Side-chain substitutions in a minibinder against a Bacteroidales Hpt domain

The target is an Hpt domain-containing protein from a Bacteroidales bacterium.

Target sequence: MNRKFKYVKLSYLKELSEESNDFIAEMINIFIRQVPVYITNMNKYLKDRNYEALNREAHTAKSSAMVFNMEETAEILKEIELTANDNNRNSISALISKAGNELNLACRELTDYLSEITNS

Its site is a mostly helical surface, with a hydrophobic stretch bordered by polar and charged side chains. The binder is a 73-residue miniprotein that meets it with two helices.

Starting binder sequence: SDAEREREELREKHRALRQKLKRQYREDKARLERLSSSSDASPEEIAEAREDLFESMATIKETVERQAKRLAQ

Co-folded model of the target and the binder:
């Protein structure tokens, strides 16, 4: 069963890893550590009605998603970044939850990939 | 041949750009690490450093993809 195609696409990571597996592992570990921070911060900033901070956090999470070819997740994060305001807070909360679920699934996929490149 | 020389020059230019981008990435990573371990760094400074780091990572990813496609032609 192959489910990684939706959340993470790894073909370019293999090309990049030919230069250094350590470099790819660094990038993956940075992402894995930051995903829970993104989710916590976006929910906090929405609760606090701090849309400047929310937009900045969503933008950074989008850049992270793009590193791993998470195109659908990146579009969700872009929508949060560009549209969040006092009139759509429930919709934005749902988008944060959806993006967060996808980011967490990507973390599991990347953890498995890390195990593969450290054991080979 | 002129074609072989031209292709080798392209590979060298590609490698030099990747090395420059990896240096930027390492600077961004080190800056985030310093700010994250400092009691004086503001949340805004840390957020900016995180953004810069992931933007430099995305630039490397995009550049590697583009260079691989160019050499395949």
């Amino acid at each position: 069963m192959n489910r990684k195609f939706k959340y993470v696409k790894l073909s370019y990571l293999k090309e990049l890893s030919e230069e250094s597996n350590d470099f790819i592992a660094e990038m993956i570990n940075i992402f894995i550590r930051q995903v829970p921070v993104y989710i916590t911060n976006m929910n906090k900033y929405l609760k606090d009605r701090n849309y400047e901070a929310l937009n900045r956090e969503a933008h950074t999470a989008k850049s992270s998603a793009m590193v791993f070819n998470m195109e659908e997740t990146a579009e969700i994060l872009k929508e949060i970044e560009l549209t969040a305001n006092d009139n759509n807070r429930n919709s934005i909360s749902a988008l944060i939850s959806k993006a967060g679920n996808e980011l967490n699934l990507a973390c599991r996929e990347l953890t498995d990939y890390l195990s593969e490149i450290t054991n080979s | 041949s002129d074609a072989e020389r031209e292709r080798e020059e392209l590979r060298e230019k590609h490698r030099a750009l990747r090395q420059k981008l990896k240096r930027q990435y390492r600077e961004d990573k080190a800056r985030l690490e310093r700010l994250s371990s400092s009691s004086d760094a503001s949340p805004e400074e840390i957020a900016e450093a995180r953004e810069d780091l992931f933007e430099s990572m995305a630039t490397i990813k995009e550049t590697v993809e583009r260079q691989a496609k160019r050499l395949a032609q």

The structures and all effects on binding described here are a computer model's estimates, not measurements. Each mutant is made from, and compared with, the running best, which begins as the starting binder.

Mutant 1. Arg50 to Leu changes a residue on the binder's second helix that hydrogen-bonds to target Gln34, rests against Tyr38 and forms a salt bridge with Glu57. The substitution is predicted to weaken binding, so Arg50 stays. Leucine touches target Gln34 and Thr60 but can make neither polar bond, which probably explains the loss.

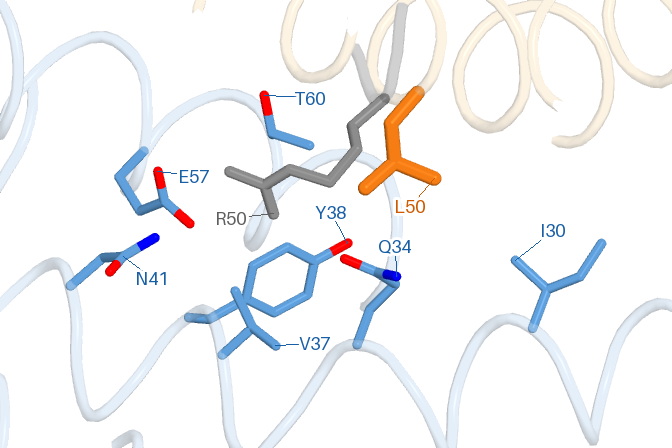
Arg50 to Leu near target Gln34, Tyr38, Glu57 and Thr60, with the old side chain gray, the new one orange and target residues blue. Throughout, dashed lines are the polar contacts of just the one model drawn; the description keeps to bonds found in a majority of the models.

Mutant 2. Phe54 to Ile replaces a ring on the second helix that lies against target Ile30, Gln34 and Ser64. The modeled complex suggests that this tightens binding, and the mutant becomes the running best. Ile54 sits against target Thr60, Ser63 and Ser64, where a compact, branched side chain may fit better than a ring. Binder Met57 also gains contact with target Ile30, Glu55 with target Ser63, and Glu44 with target Arg56.

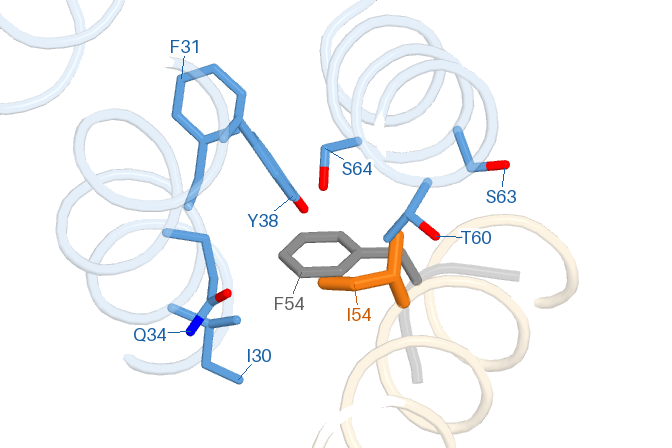
Phe54 to Ile among target Ile30, Gln34, Thr60, Ser63 and Ser64.

Mutant 3. Tyr25 to Met is paired with Ile54 to Leu. On the first helix, Tyr25 touches target Phe23 and Ile30 and hydrogen-bonds to Glu26, while Ile54 meets target Thr60, Ser63 and Ser64. Placed in the running best, the pair leaves predicted binding about where it was and is not kept. Met25 loses the hydrogen bond but adds target Met27, and Leu54 shifts toward target Gln34 and Tyr38. Both remain hydrophobic, which may preserve enough packing.

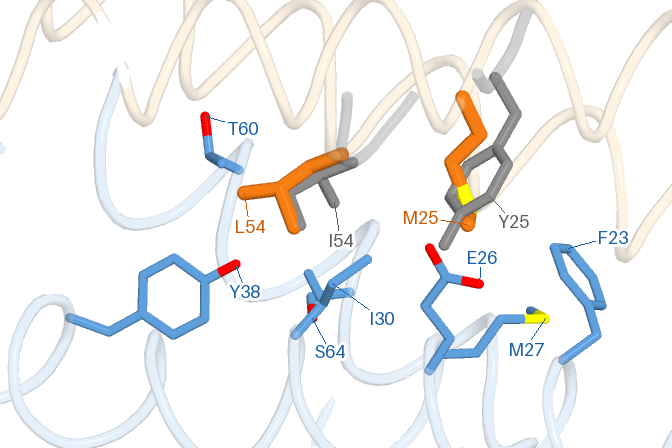
Tyr25 to Met and Ile54 to Leu, with target Phe23, Glu26, Met27, Ile30, Tyr38 and Thr60.

Mutant 4. Arg18 to Tyr removes a first-helix salt bridge with target Glu19, and Ile54 to Tyr changes the residue beside target Thr60, Ser63 and Ser64. Adding both should make binding much weaker, so neither is kept. Tyr18 only grazes the target. Tyr54 touches more of it and hydrogen-bonds to target Tyr38, yet binder Lys22, Glu44 and Glu51 all lose salt bridges. The ring may disturb how the helices seat, though the blame cannot be assigned to either substitution.

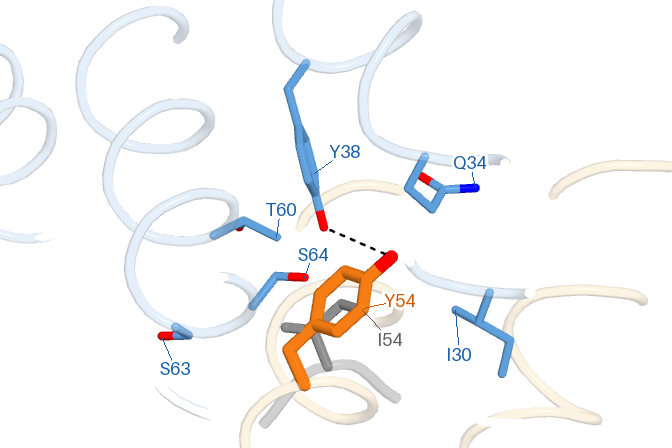
Ile54 to Tyr among target Ile30, Gln34, Tyr38, Thr60, Ser63 and Ser64.

Mutant 5. Lys22 to Ala shortens a first-helix residue that forms a salt bridge with target Glu19 and leans on Phe23. It comes with Ile54 to Leu, at the patch around target Thr60. The pair greatly weakens predicted binding and is dropped. Ala22 still reaches target Phe23 but has no charge for Glu19, while Leu54 touches target Thr60 and Ser64. Since Leu54 is tolerated in mutant 3, losing the lysine is the likelier cause.

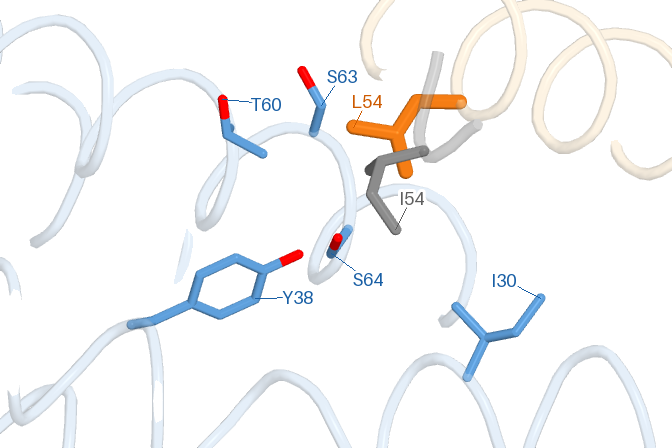
Ile54 to Leu beside target Thr60, Ser63 and Ser64.

Mutant 6. Arg18 to Glu and Arg50 to Leu replace two arginines, the first paired with target Glu19 and the second with target Gln34 and Glu57. The modeled complex suggests much looser binding, and the running best stands. The binder shifts on the target, leaving Glu18 without a steady partner and Leu50 against target Ile30. Leu50 is already unfavorable alone in mutant 1, and a negative charge near target Glu19 may add repulsion.

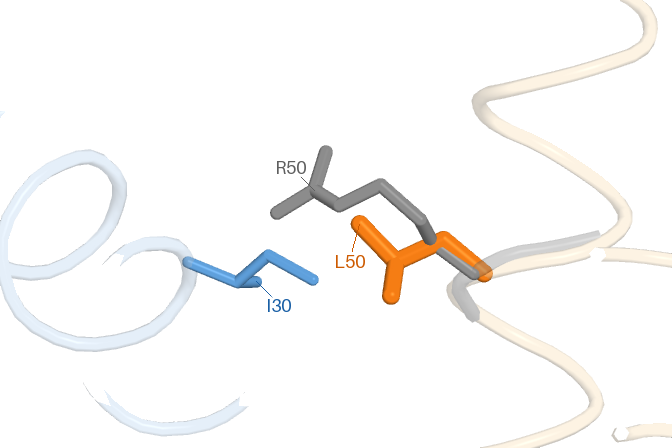
Arg50 to Leu near target Ile30, with the old binder laid onto the new pose.

Mutant 7. Lys22 to Pro changes the binder's contact with target Glu19 and Phe23, and Glu55 to Ala removes second-helix hydrogen bonds to target His59 and Ser63. In the running best, the pair shifts predicted binding very unfavorably and is discarded. Neither new residue holds a steady target contact. Proline lacks the backbone hydrogen that a helix needs, so it may distort the first helix as well as cost the salt bridge.

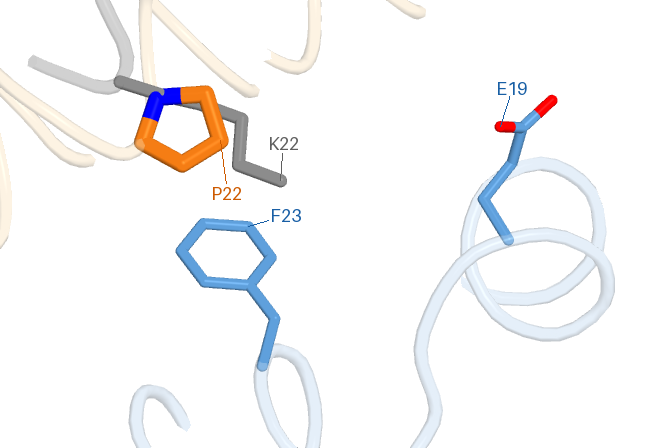
Lys22 to Pro near target Glu19 and Phe23.

Mutant 8. Lys22 to His and Ile54 to His alter the residues facing target Glu19 and Phe23, and target Thr60, Ser63 and Ser64, respectively. Adding the two histidines should make binding far weaker, and neither is carried forward. His22 keeps target Phe23 but loses the salt bridge, plausibly because it is shorter and mostly uncharged. His54 hydrogen-bonds to target Tyr38, although a polar ring may suit this spot less well than isoleucine.

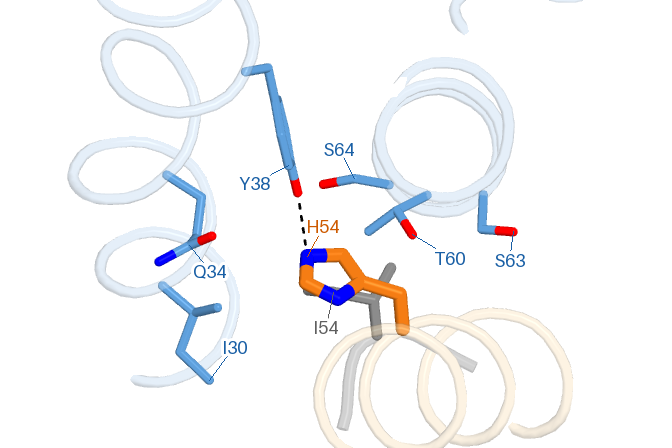
Ile54 to His among target Tyr38, Thr60, Ser63 and Ser64.

Mutant 9. Glu44 to Met replaces a second-helix residue that forms a salt bridge with target Arg56. The substitution leaves predicted binding essentially unchanged and is not adopted. Met44 only brushes the arginine, and binder Arg18 loses its bridge to target Glu19. Such peripheral charge pairs may contribute little because water competes for both partners.

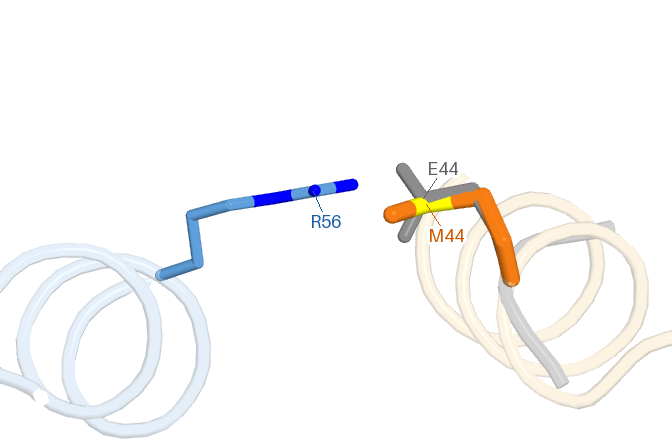
Glu44 to Met beside target Arg56.

Mutant 10. Arg26 to His changes a first-helix residue that forms a salt bridge with the target's Glu26. The modeled complex suggests no real change in binding, so the arginine stays. His26 makes only faint contact with that glutamate, implying that this bridge is also dispensable.

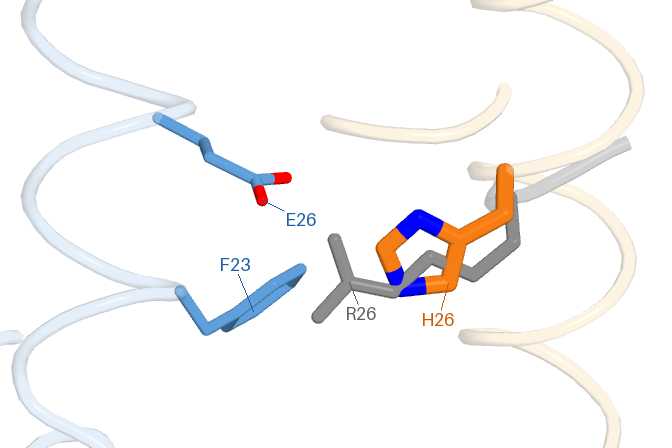
Binder Arg26 to His near target Phe23 and Glu26.

Mutant 11. Lys22 to Glu reverses the charge facing target Glu19 and Phe23, while Leu53 to Tyr enlarges a second-helix residue resting against target Ile30. Placed in the running best, they shift predicted binding sharply for the worse and are dropped. Glu22 has no steady contact and is probably repelled by target Glu19. Tyr53 keeps target Ile30 and hydrogen-bonds to target Glu26, but binder Tyr25 loses both of those contacts, so crowding may contribute too.

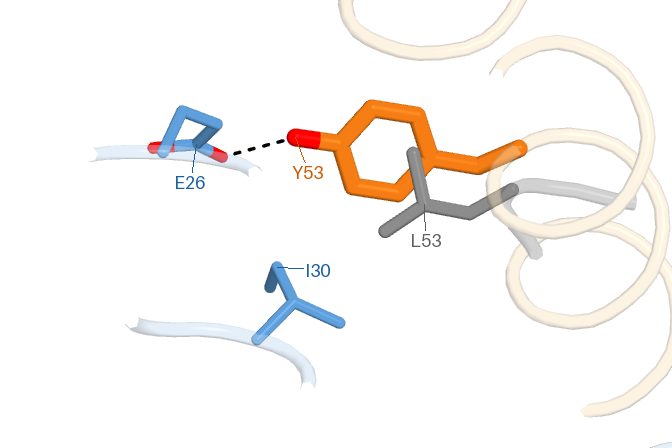
Leu53 to Tyr beside target Glu26 and Ile30.

Mutant 12. Arg18 to Ala and Glu44 to Thr remove the salt bridges to target Glu19 and Arg56, respectively. Adding both should make binding little different, and the running best is retained. Neither new residue touches the target steadily, so both bridges appear optional. The predicted losses in mutants 4 and 6 therefore probably involve more than the missing Arg18 bridge.

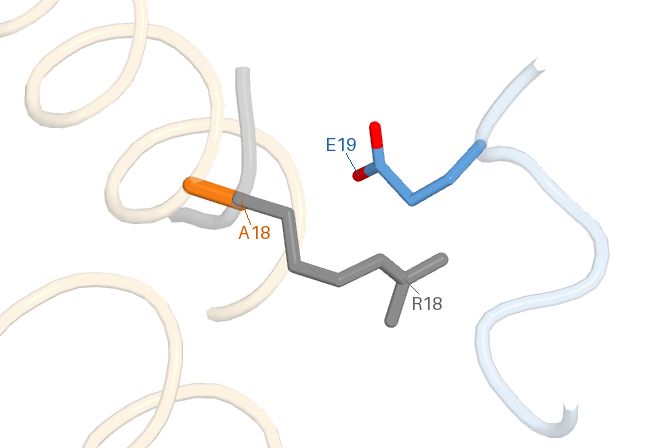
Arg18 to Ala near target Glu19.

Mutant 13. Glu55 to Thr and Lys61 to Ser both lie on the second helix. Glu55 hydrogen-bonds to target His59 and Ser63, while Lys61 touches target Val67 and hydrogen-bonds to Asn69 and the Met66 backbone. The pair strengthens predicted binding and joins Ile54 in the new running best. Thr55 has no steady target contact, while Ser61 rests against target Val67 and hydrogen-bonds to its backbone. Binder Arg18 also switches from target Glu19 to Glu18. Shorter side chains may let the helix settle more comfortably, but neither substitution can be credited alone.

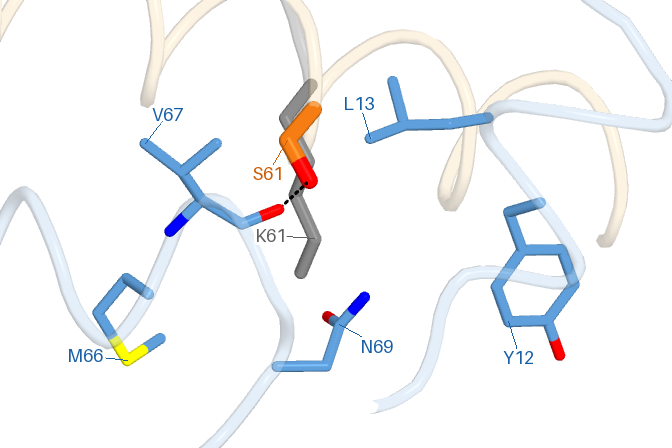
Lys61 to Ser near target Tyr12, Met66, Val67 and Asn69.

Mutant 14. Tyr25 to Met, now alone, replaces the ring that touches target Phe23 and Ile30 and hydrogen-bonds to Glu26. The modeled complex suggests that binding hardly changes, so Tyr25 stays. Methionine lies against target Phe23, Met27 and Ile30. As in mutant 3, covering this hydrophobic patch seems to be enough without the hydrogen bond.

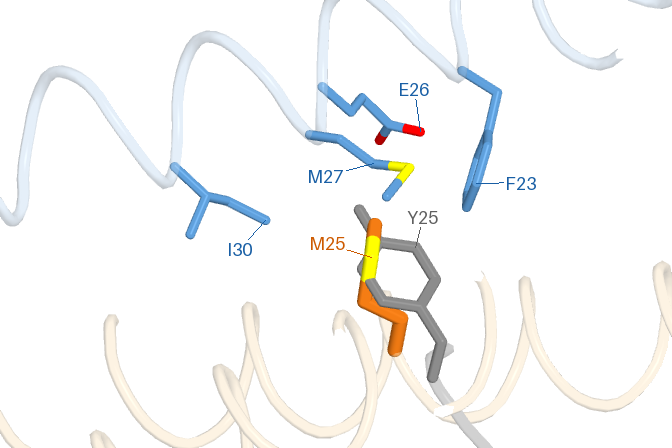
Tyr25 to Met among target Phe23, Glu26, Met27 and Ile30.

Mutant 15. Arg26 to Met removes the salt bridge with target Glu26, and Lys29 to Ile replaces a first-helix residue lying against target Ile30. Put into the running best, the pair moves predicted binding strongly in the unfavorable direction and is not kept. Met26 finds no steady partner, and Ile29 loses target Ile30 and only grazes target Glu26. Since mutant 10 tolerates losing the bridge, the cause may be Lys29's lost reach, or the removal of two positive charges near an acidic residue.

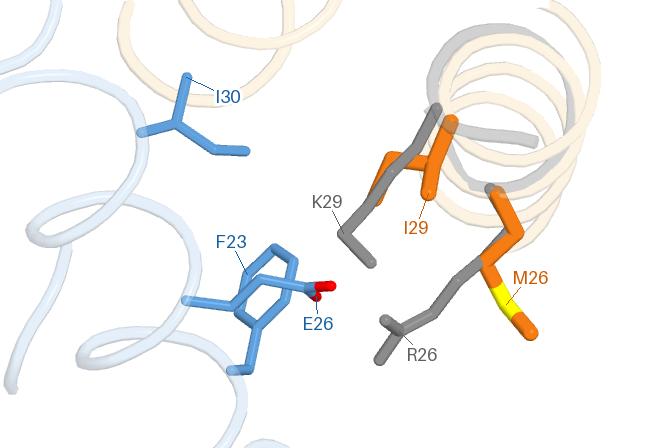
Arg26 to Met and Lys29 to Ile near target Phe23, Glu26 and Ile30.

Mutant 16. Arg26 to His again replaces the partner of target Glu26, this time alongside Thr55 and Ser61. Adding it should make binding about the same, and it is not adopted. Histidine again just skims the glutamate, supporting the view that this salt bridge is optional while Lys29 remains.

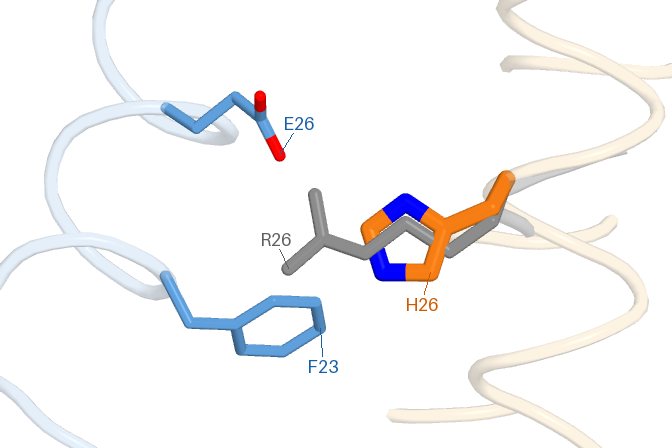
Binder Arg26 to His beside target Phe23 and Glu26.

Mutant 17. Met57 to Trp changes a second-helix residue nestled among target Met27, Ile30 and Val67. The substitution is predicted to weaken binding greatly, so Met57 stays. The model cannot place this mutant on the target with confidence, leaving no new contacts to interpret. A large, rigid ring probably does not fit the space that flexible methionine fills.

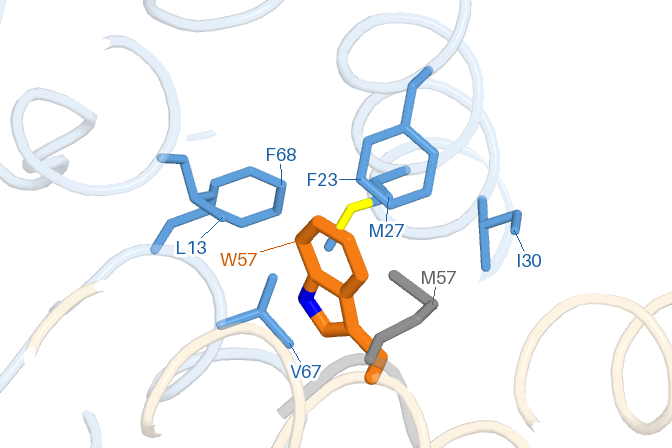
Met57 to Trp near target Phe23, Met27, Ile30 and Val67, with the mutant laid onto the earlier design's pose.

The overall best is mutant 13, carrying Phe54 to Ile, Glu55 to Thr and Lys61 to Ser. Its interface is modeled confidently, and it is predicted to bind far better than the starting binder.

Final binder sequence: SDAEREREELREKHRALRQKLKRQYREDKARLERLSSSSDASPEEIAEAREDLITSMATISETVERQAKRLAQ

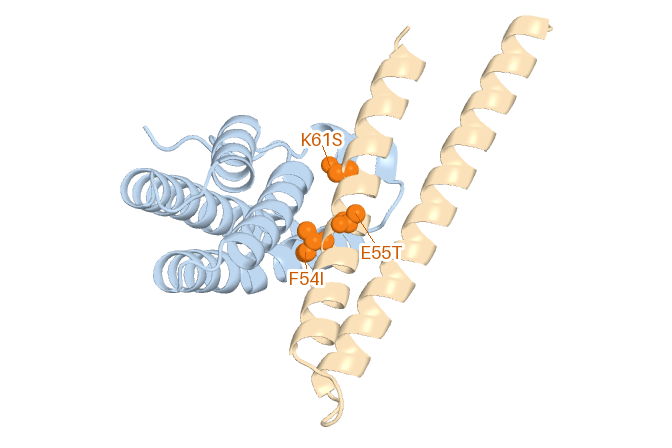
The whole final complex, with the target pale blue, the binder pale orange and the side chains that differ from the start as orange spheres.

For this target, the predictions favor a hydrophobic center built from moderately sized side chains. That means methionine at binder position 57 against target Met27, Ile30 and Val67, and isoleucine at 54 against target Thr60, Ser63 and Ser64, where leucine also seems tolerated. Tyrosine or methionine at 25 covers target Phe23 and Ile30, with binder Leu53 alongside. Threonine at 55 and serine at 61 are favored as a pair, the serine bonding to the backbone of target Val67.

Around that center, the predictions favor Arg50 reaching target Gln34 and Glu57, and a long, positive side chain at 22 for target Glu19 and Phe23. Every mutant lacking Lys22 fares much worse, although each also has a second substitution. The salt bridges of binder Arg18, Arg26 and Glu44 appear more expendable.

The predictions argue against tryptophan at 57, leucine at 50 and replacing Arg26 and Lys29 together with hydrophobic residues. With less certainty, they also disfavor rings at 53 or 54, proline within the first helix, and negative charges facing target Glu19.